# Fitting a nanobody to a JAB1/MPN/MOV34 domain protein

A surface that mixes aromatic rings with charged groups poses a double problem. A binder must cover the rings closely, yet give any charge it buries a partner to replace the lost water. The site on this JAB1/MPN/MOV34 metalloenzyme domain-containing protein was such a surface, with tryptophan and tyrosines among acidic and basic residues.

Target sequence: MTNIATWVLKAVPGDCKSTIGHVVIESSTYNGVWKEIDQDKNMVIVGWYHSHPNIGIFLSGTDKRNMRLYHYKPYQIAIVIDPIQNLRGTFGWQNGKLKRLGDRSIIFGGDYKKYFHGNRKYGDKFSWENENIILKKVYISKDAVNTMEDHTRQGIPYEVGGLLIGRPSIIENEQ

Starting nanobody: EVQLVESGGGVVQPGGSLRLSCVASRISVSLNAMAWYRQTPGNQRDWLATIFVNGKLLYADSVKGRFTVSRDNAKNTVYLQMNSLRPEDTALYYCRDQDNAYWGQGTLVTVSS

In silico complex, binder last:
């Protein structure tokens, strides 16, 4: 059993087609994100976010299908924001099933550079195809939080979304 | 270690076609989004196309309609079919595991008379 953390370093607002309860992120957004992360070869897409103005925090059936199509790695997540009710939730893979992560698993305002400069046991690439992977922690940078909150607030009353850039790590100091 | 090995590059005349292959080891092309990039000297690598796990395809506008990505899960191989090649398609072509950020070594494509 391997415990991991997901570090969300940046949120990238997308050009989105919005329907009732659904957001489709356009290929131009993927292209822009892939160009950006090519400059840091340790960075990957770690998930996506979208807004649910005044309808609360959940993943619709279409949202779950979107996870299975585009965000299926054990470290990939969905962040859902309700900018009207001021609610937020994070969903991730737990034993192959999408689950809302508990509040204790989510750390806001983390400093990615300070963490990785002070902890050299993470960061090596390896196969994430291990079926015994447990996502324990999600660290969300201040910049990513601010970007998502600004974007989703400015998008009211429509659903908007985007992609999350960051890096997974292995948690070696287990309980 | 993960290895991605591209092949199929060569010299071809304008208007011609080539098919590139990327054979993967230690990862499954059926379980990872796979992509093609290209790079000319002095420039950043340009994203061309991605095939996601369930077969969803994304293409850069510059190659849409001319390039096609496919894969053969039994051979653990991803392909790039390049048609209607132009001199500006001359580049080093790379395969990438988009989910895990692994790169191949590249295969050279030269389009010239």
């Amino acid at each position: 059993m391997t415990n991991i953390a997901t570090w969300v370093l940046k949120a990238v607002p997308g050009d989105c087609k919005s329907t009732i309860g659904h957001v489709v992120i356009e290929s131009s957004t993927y292209n822009g994100v892939w160009k950006e992360i090519d400059q840091d070869k340790n960075m990957v897409i770690v998930g996506w976010y979208h807004s649910h103005p005044n309808i609360g925090i959940f993943l619709s059936g279409t949202d779950k299908r979107n996870m299975r199509l585009y965000h299926y790695k054990p470290y990939q997540i969905a962040i859902v924001i309700d900018p009207i009710q001021n609610l937020r939730g994070t969903f991730g893979w737990q034993n192959g099933k999408l689950k809302r992560l508990g509040d204790r698993s989510i750390i806001f305002g983390g400093d990615y550079k300070k963490y990785f400069h002070g902890n050299r046991k993470y960061g090596d690439k390896f196969s994430w195809e291990n079926e015994n992977i447990i996502l324990k922690k999600v660290y969300i940078s201040k910049d990513a939080v601010n970007t998502m909150e600004d974007h989703t607030r400015q998008g009211i009353p429509y659903e908007v979304g985007g992609l999350l850039i960051g890096r997974p790590s292995i948690i070696e100091n287990e309980q | 270690e993960v290895q991605l090995v591209e092949s199929g590059g060569g010299v071809v005349q304008p208007g011609g076609s080539l098919r590139l292959s990327c054979v993967a080891s230690r990862i499954s092309v059926s379980l990872n989004a796979m992509a093609w990039y290209r790079q000319t000297p002095g420039n950043q690598r340009d994203w061309l196309a991605t095939i996601f796990v369930n077969g969803k395809l994304l293409y850069a506008d510059s190659v849409k309609g001319r390039f096609t990505v496919s894969r053969d899960n039994a051979k653990n191989t991803v392909y790039l079919q390049m048609n209607s090649l132009r001199p500006e398609d001359t580049a080093l072509y790379y395969c990438r595991d988009q989910d895990n950020a692994y790169w191949g070594q590249g295969t050279l494509v030269t389009v010239s008379s």

All structures and binding effects were computed rather than measured, and may be mistaken. Numbering is sequential along each chain and follows no antibody scheme.

The starting nanobody engaged the target through its binding loops, CDR1 to CDR3, and through framework residues W47 and W103. Each variant was made from, and compared with, the best design so far, called the reference.

## 1. N to H at position 32

This change seemed to leave predicted affinity intact. In CDR1, N32 had hydrogen-bonded to target K73 and E129, whereas histidine bonded only to E129 and rested against it. Elsewhere, binder S28 and D99 lost hydrogen bonds to target E129 and Y72, respectively, and binder L58 left target W34. These losses apparently cost little overall. The reference was retained.

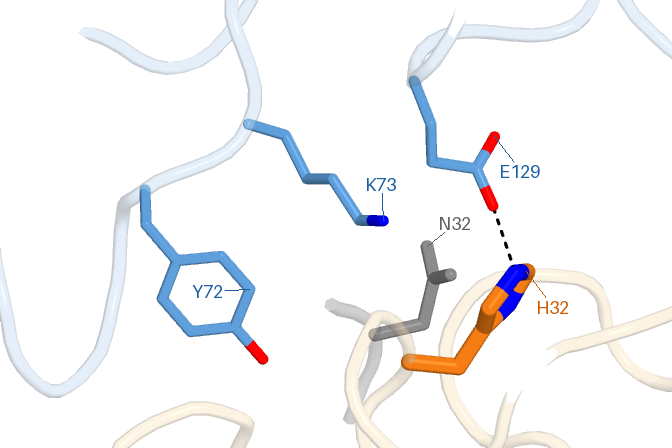
N to H at position 32, with the old side chain in gray, the new one in orange, and target Y72, K73 and E129 in blue. These views use one predicted model apiece and draw its polar contacts as dashes; the text goes by what most predictions agree on, which may be fewer bonds.

## 2. T to F at position 50 and L to D at position 58

In the model, these changes left the binder far worse at binding. Both CDR2 residues had lain against target W34, with L58 also reaching target S27 and Y30. The variant could not be placed reliably. Crowding by phenylalanine or burial of aspartate beside the rings might have been responsible. Neither change was kept.

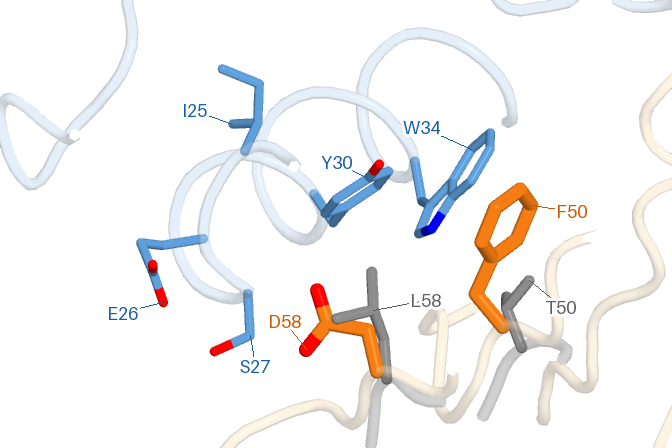
T to F at position 50 and L to D at position 58, with target S27, Y30 and W34.

## 3. Q to Y at position 98 and A to D at position 101

When these changes entered the reference, predicted binding declined sharply. In CDR3, Q98 had rested on target W34, while A101 grazed target K41, M43 and V44. No dependable complex emerged, and the effect of the larger ring could not be separated from that of the new charge. Both were discarded.

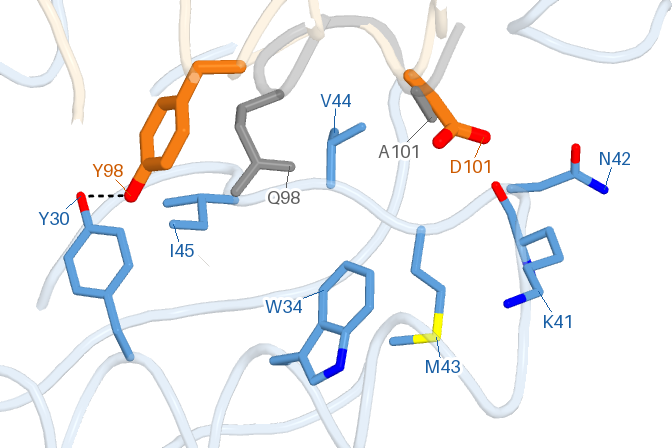
Q to Y at position 98 and A to D at position 101, with target W34, K41, M43 and V44.

## 4. F to P at position 52 and A to D at position 101

This pair appeared to impair modelled binding severely and was dropped. F52 in CDR2 had nestled among target Y30, W34 and Y70, whereas the variant's placement was uncertain. Proline removed a broad aromatic face and constrained the backbone, a plausible cause, but D101 had also been present in the preceding variant.

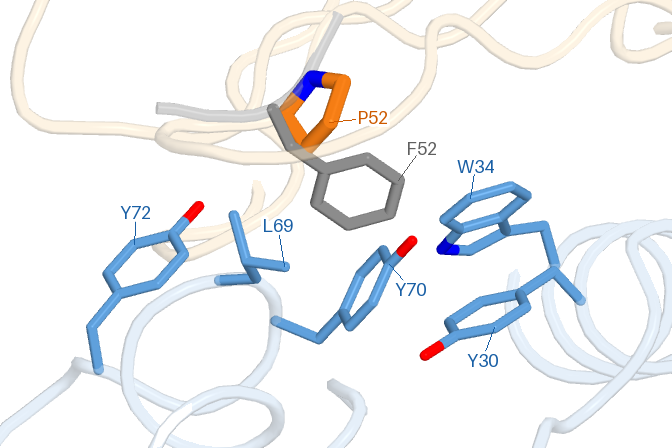
F to P at position 52, overlaid on the reference pose, with target Y30, W34, Y70 and Y72.

## 5. R to K at position 96

Set against the reference, this variant far outperformed it in predicted binding. R96 in CDR3 had only brushed target W34 and I37, but lysine formed a salt bridge with target D38. Both side chains are positive, so the gain probably came from geometry, with lysine's compact amine fitting where arginine's broad guanidinium did not.

Binder N54 also traded packing against target L69 for a hydrogen bond to the backbone of target R68. Binder L58 left target W34, and binder D99 lost its backbone hydrogen bond to target Y75. The variant became the reference.

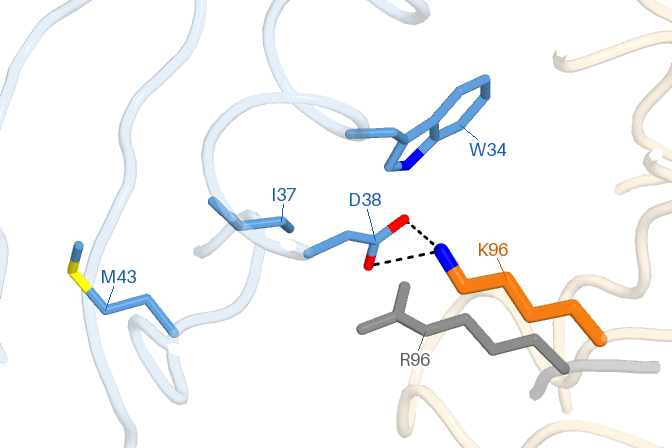
R to K at position 96, with target W34, I37, D38 and M43.

## 6. S to T at position 28 and A to G at position 101

Together these changes seemed to enhance predicted affinity, and both were carried forward. In CDR1, threonine skimmed target E129 much as serine had. Position 101 exchanged a faint contact with target D38 for one with target R120. Glycine may have let CDR3 bend more comfortably, but the contacts did not explain the gain.

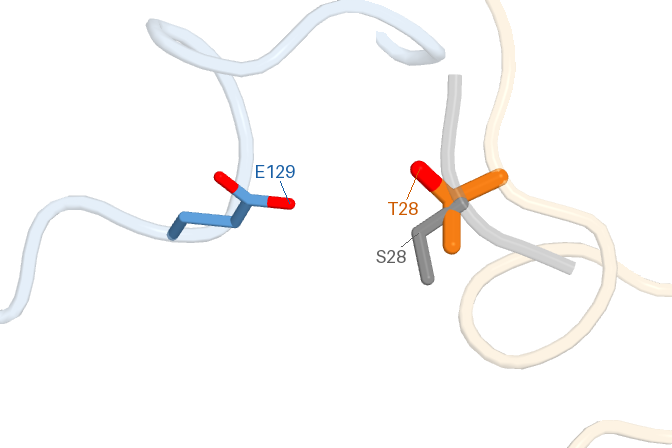
S to T at position 28, with target E129.

## 7. D to H at position 99

In the model, this change left the nanobody a much poorer binder. D99 in CDR3 had hydrogen-bonded to target Y72 and lain against target K73, forming a salt bridge with it. With histidine, no credible binding arrangement was found. Because the change stood alone, it suggested that a small, negative partner for K73 mattered. Aspartate stayed.

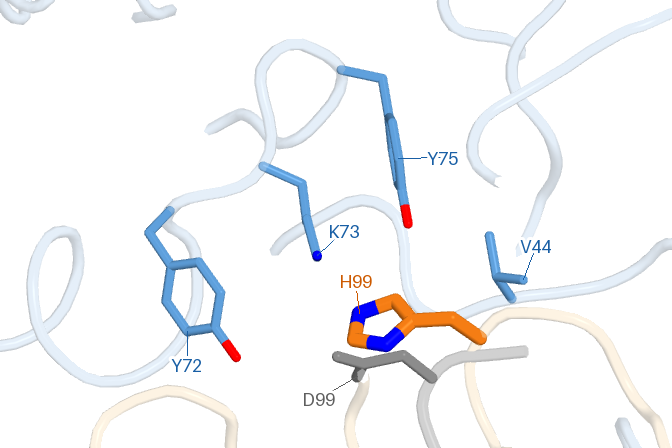
D to H at position 99, with target V44, Y72, K73 and Y75.

## 8. V to F at position 53 and G to E at position 101

These changes appeared to weaken computed binding greatly, and neither was adopted. In CDR2, F53 preserved valine's packing against target Y72 and added a backbone hydrogen bond to it, although binder N54 lost its bond to target R68. Where G101 had grazed target R120, glutamate pressed against target I37 and approached target D38. Repulsion between the carboxylates was a likely cause, though phenylalanine could have contributed.

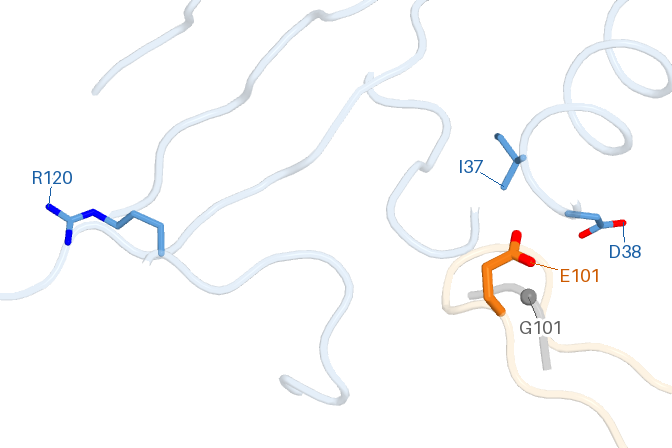
G to E at position 101, with target I37, D38 and R120.

## 9. L to F at position 31 and N to S at position 54

When this pair was introduced, predicted binding held steady, and the reference stood. Like leucine, F31 in CDR1 lay against target E129 and made a backbone hydrogen bond to target K73. In CDR2, serine moved the hydrogen bond at position 54 from the backbone of target R68 to that of L69, against which it also packed. The exchange was apparently an even one.

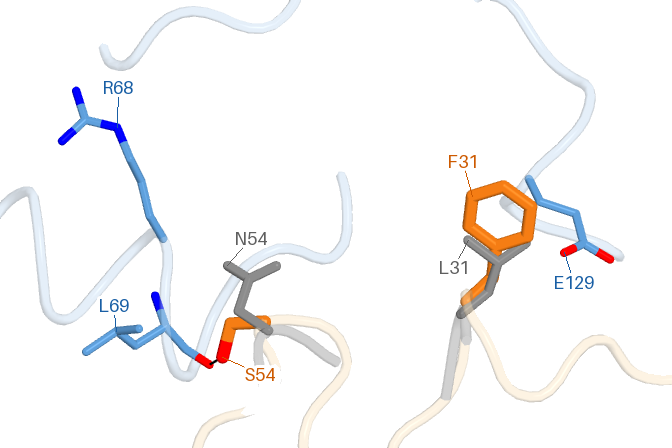
L to F at position 31 and N to S at position 54, with target R68, L69 and E129.

## 10. R to V at position 26 and Y to T at position 59

This variant roughly matched the reference in predicted binding and was not kept. R26 in CDR1 had made no persistent contact, and valine only just reached target E129. Position 59 in CDR2 skimmed target S27 with either residue. Both positions probably lay too near the rim for these changes to matter.

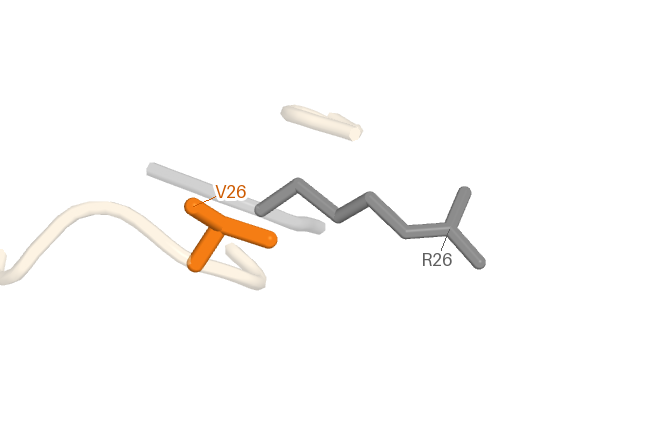
R to V at position 26, with no target residue near enough to be drawn.

## 11. N to R at position 32

This change seemed to diminish predicted affinity greatly, so asparagine remained. Its hydrogen bond to target K73 gave way to a salt bridge between arginine and target E129. Histidine had lost the K73 bond without penalty, so the contacts alone did not explain the decline. Arginine's length, or its positive charge near K73, may have outweighed the new bridge.

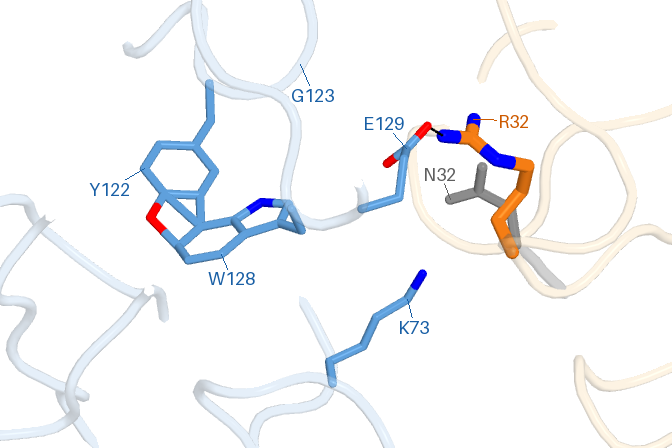
N to R at position 32, with target K73, W128 and E129.

## 12. L to F at position 58 and D to H at position 99

In the model, the pair left the binder far worse at binding, and it was set aside. F58 added target W34 to leucine's contacts with target S27 and Y30. H99 lay against target Y72 and K73 and made a backbone hydrogen bond to target Y75, but lacked aspartate's salt bridge and its bond to Y72.

The nanobody also shifted. Its Q44 met target Q39, while its N100 and Y102 hydrogen-bonded to target W128 and the G123 backbone, respectively. Binder W47 left target S27, binder F52 left target Y72, and binder N54 released target R68. Given variant 7, histidine probably sufficed to explain the decline.

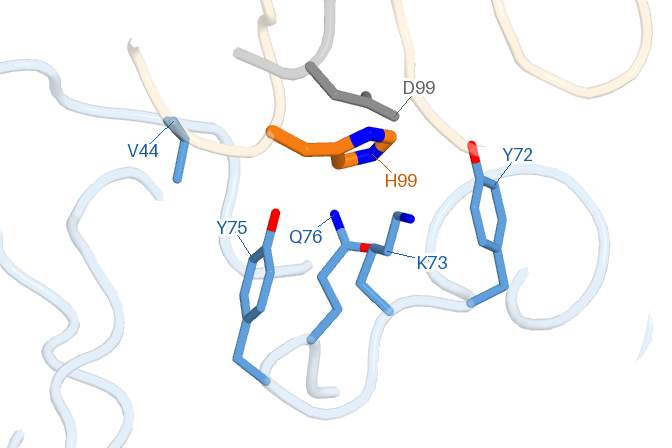
D to H at position 99, with target Y72, K73, Y75 and Q76.

## 13. N to P at position 54 and Y to K at position 59

When these changes were made, predicted binding improved, and the variant became the reference. Proline gave up asparagine's hydrogen bond to the target R68 backbone and settled against target L69 and Y72. K59, like tyrosine, scarcely reached target S27, and binder N32 lost its bond to target K73. Nonpolar packing and a stiffer CDR2 could explain the gain, but proline was not tested apart from lysine.

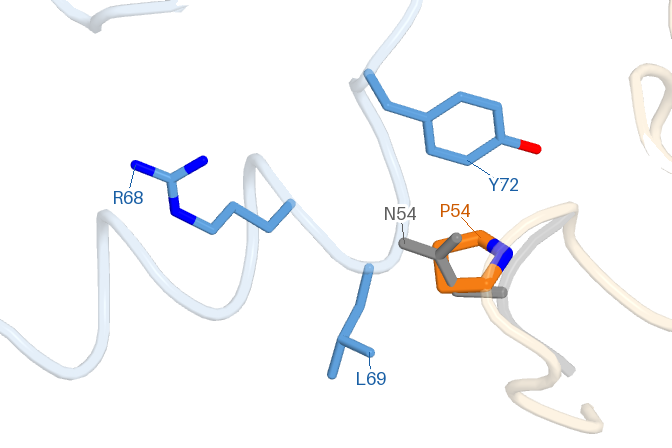
N to P at position 54, with target R68, L69 and Y72.

## 14. T to S at position 28

This reversal appeared to have no real effect on computed binding, and T28 stayed. Threonine had brushed target E129, while serine made no lasting contact. The result suggested that G101 had supplied the gain in variant 6, although the binder had changed in between.

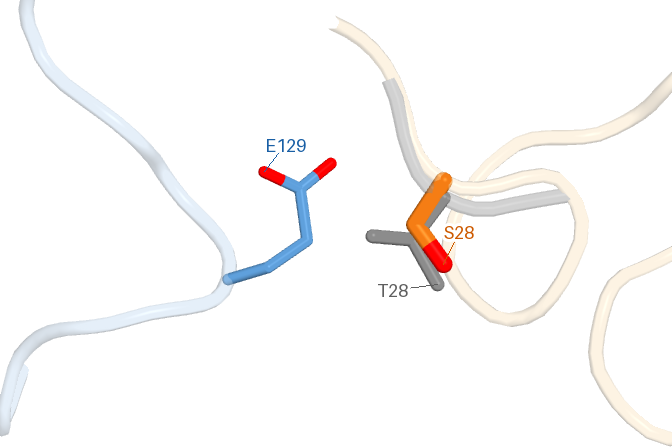
T to S at position 28, with target E129.

## 15. L to F at position 31

Compared with the reference, this variant was about equal in predicted binding, and leucine was retained. Both residues lay against target E129 and made the backbone hydrogen bond to target K73. As in variant 9, either large nonpolar side chain seemed adequate.

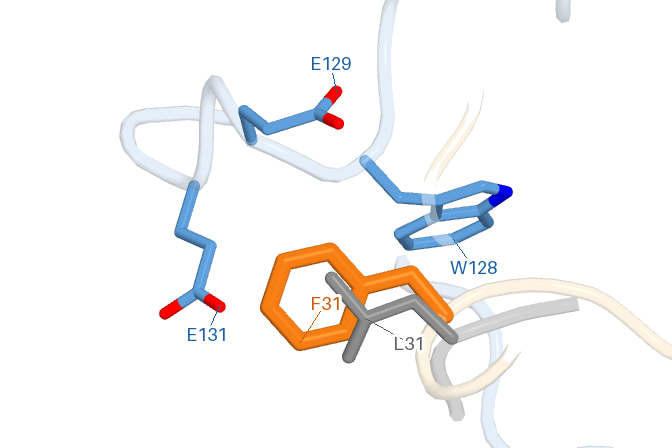
L to F at position 31, with target W128, E129 and E131.

## The final design and the target's preferences

Variant 13 was the best overall, with a confidently modelled interface and far better predicted binding than the start. It carried S to T at position 28, N to P at position 54, Y to K at position 59, R to K at position 96 and A to G at position 101.

Final nanobody: EVQLVESGGGVVQPGGSLRLSCVASRITVSLNAMAWYRQTPGNQRDWLATIFVPGKLLKADSVKGRFTVSRDNAKNTVYLQMNSLRPEDTALYYCKDQDNGYWGQGTLVTVSS

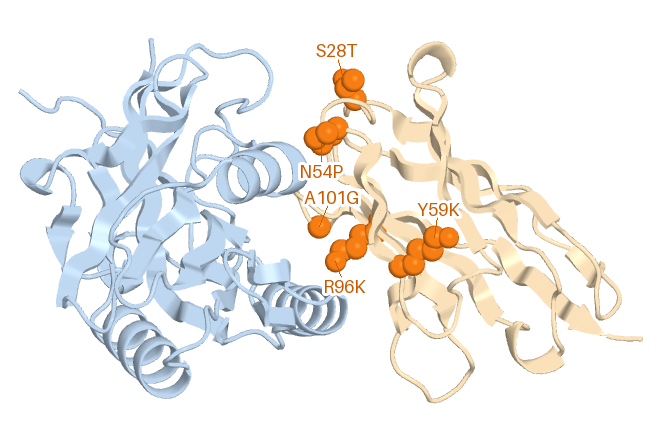
The final complex, with the target in pale blue, the binder in pale orange, and side chains that differ from the start as orange spheres.

The predictions favored close cover for the target's aromatic residues. Binder F52 spanned target Y30, W34, Y70 and Y72, while binder W47, T50 and Q98 also met W34. Nonpolar V53, P54 and L58 extended the binder's cover, as did the long side chain of K56. The target's charges appeared to want particular partners: lysine at binder position 96 for target D38, and aspartate at 99 for target K73. Glycine seemed to suit position 101, whereas 28 and 31 tolerated conservative changes.

The clearest changes to avoid, according to the predictions, were histidine at binder position 99 and arginine at 32. Acidic residues at 101, proline at 52, aromatic rings at 50 or 98 and aspartate at 58 were also suspect, although each was tested only alongside another change.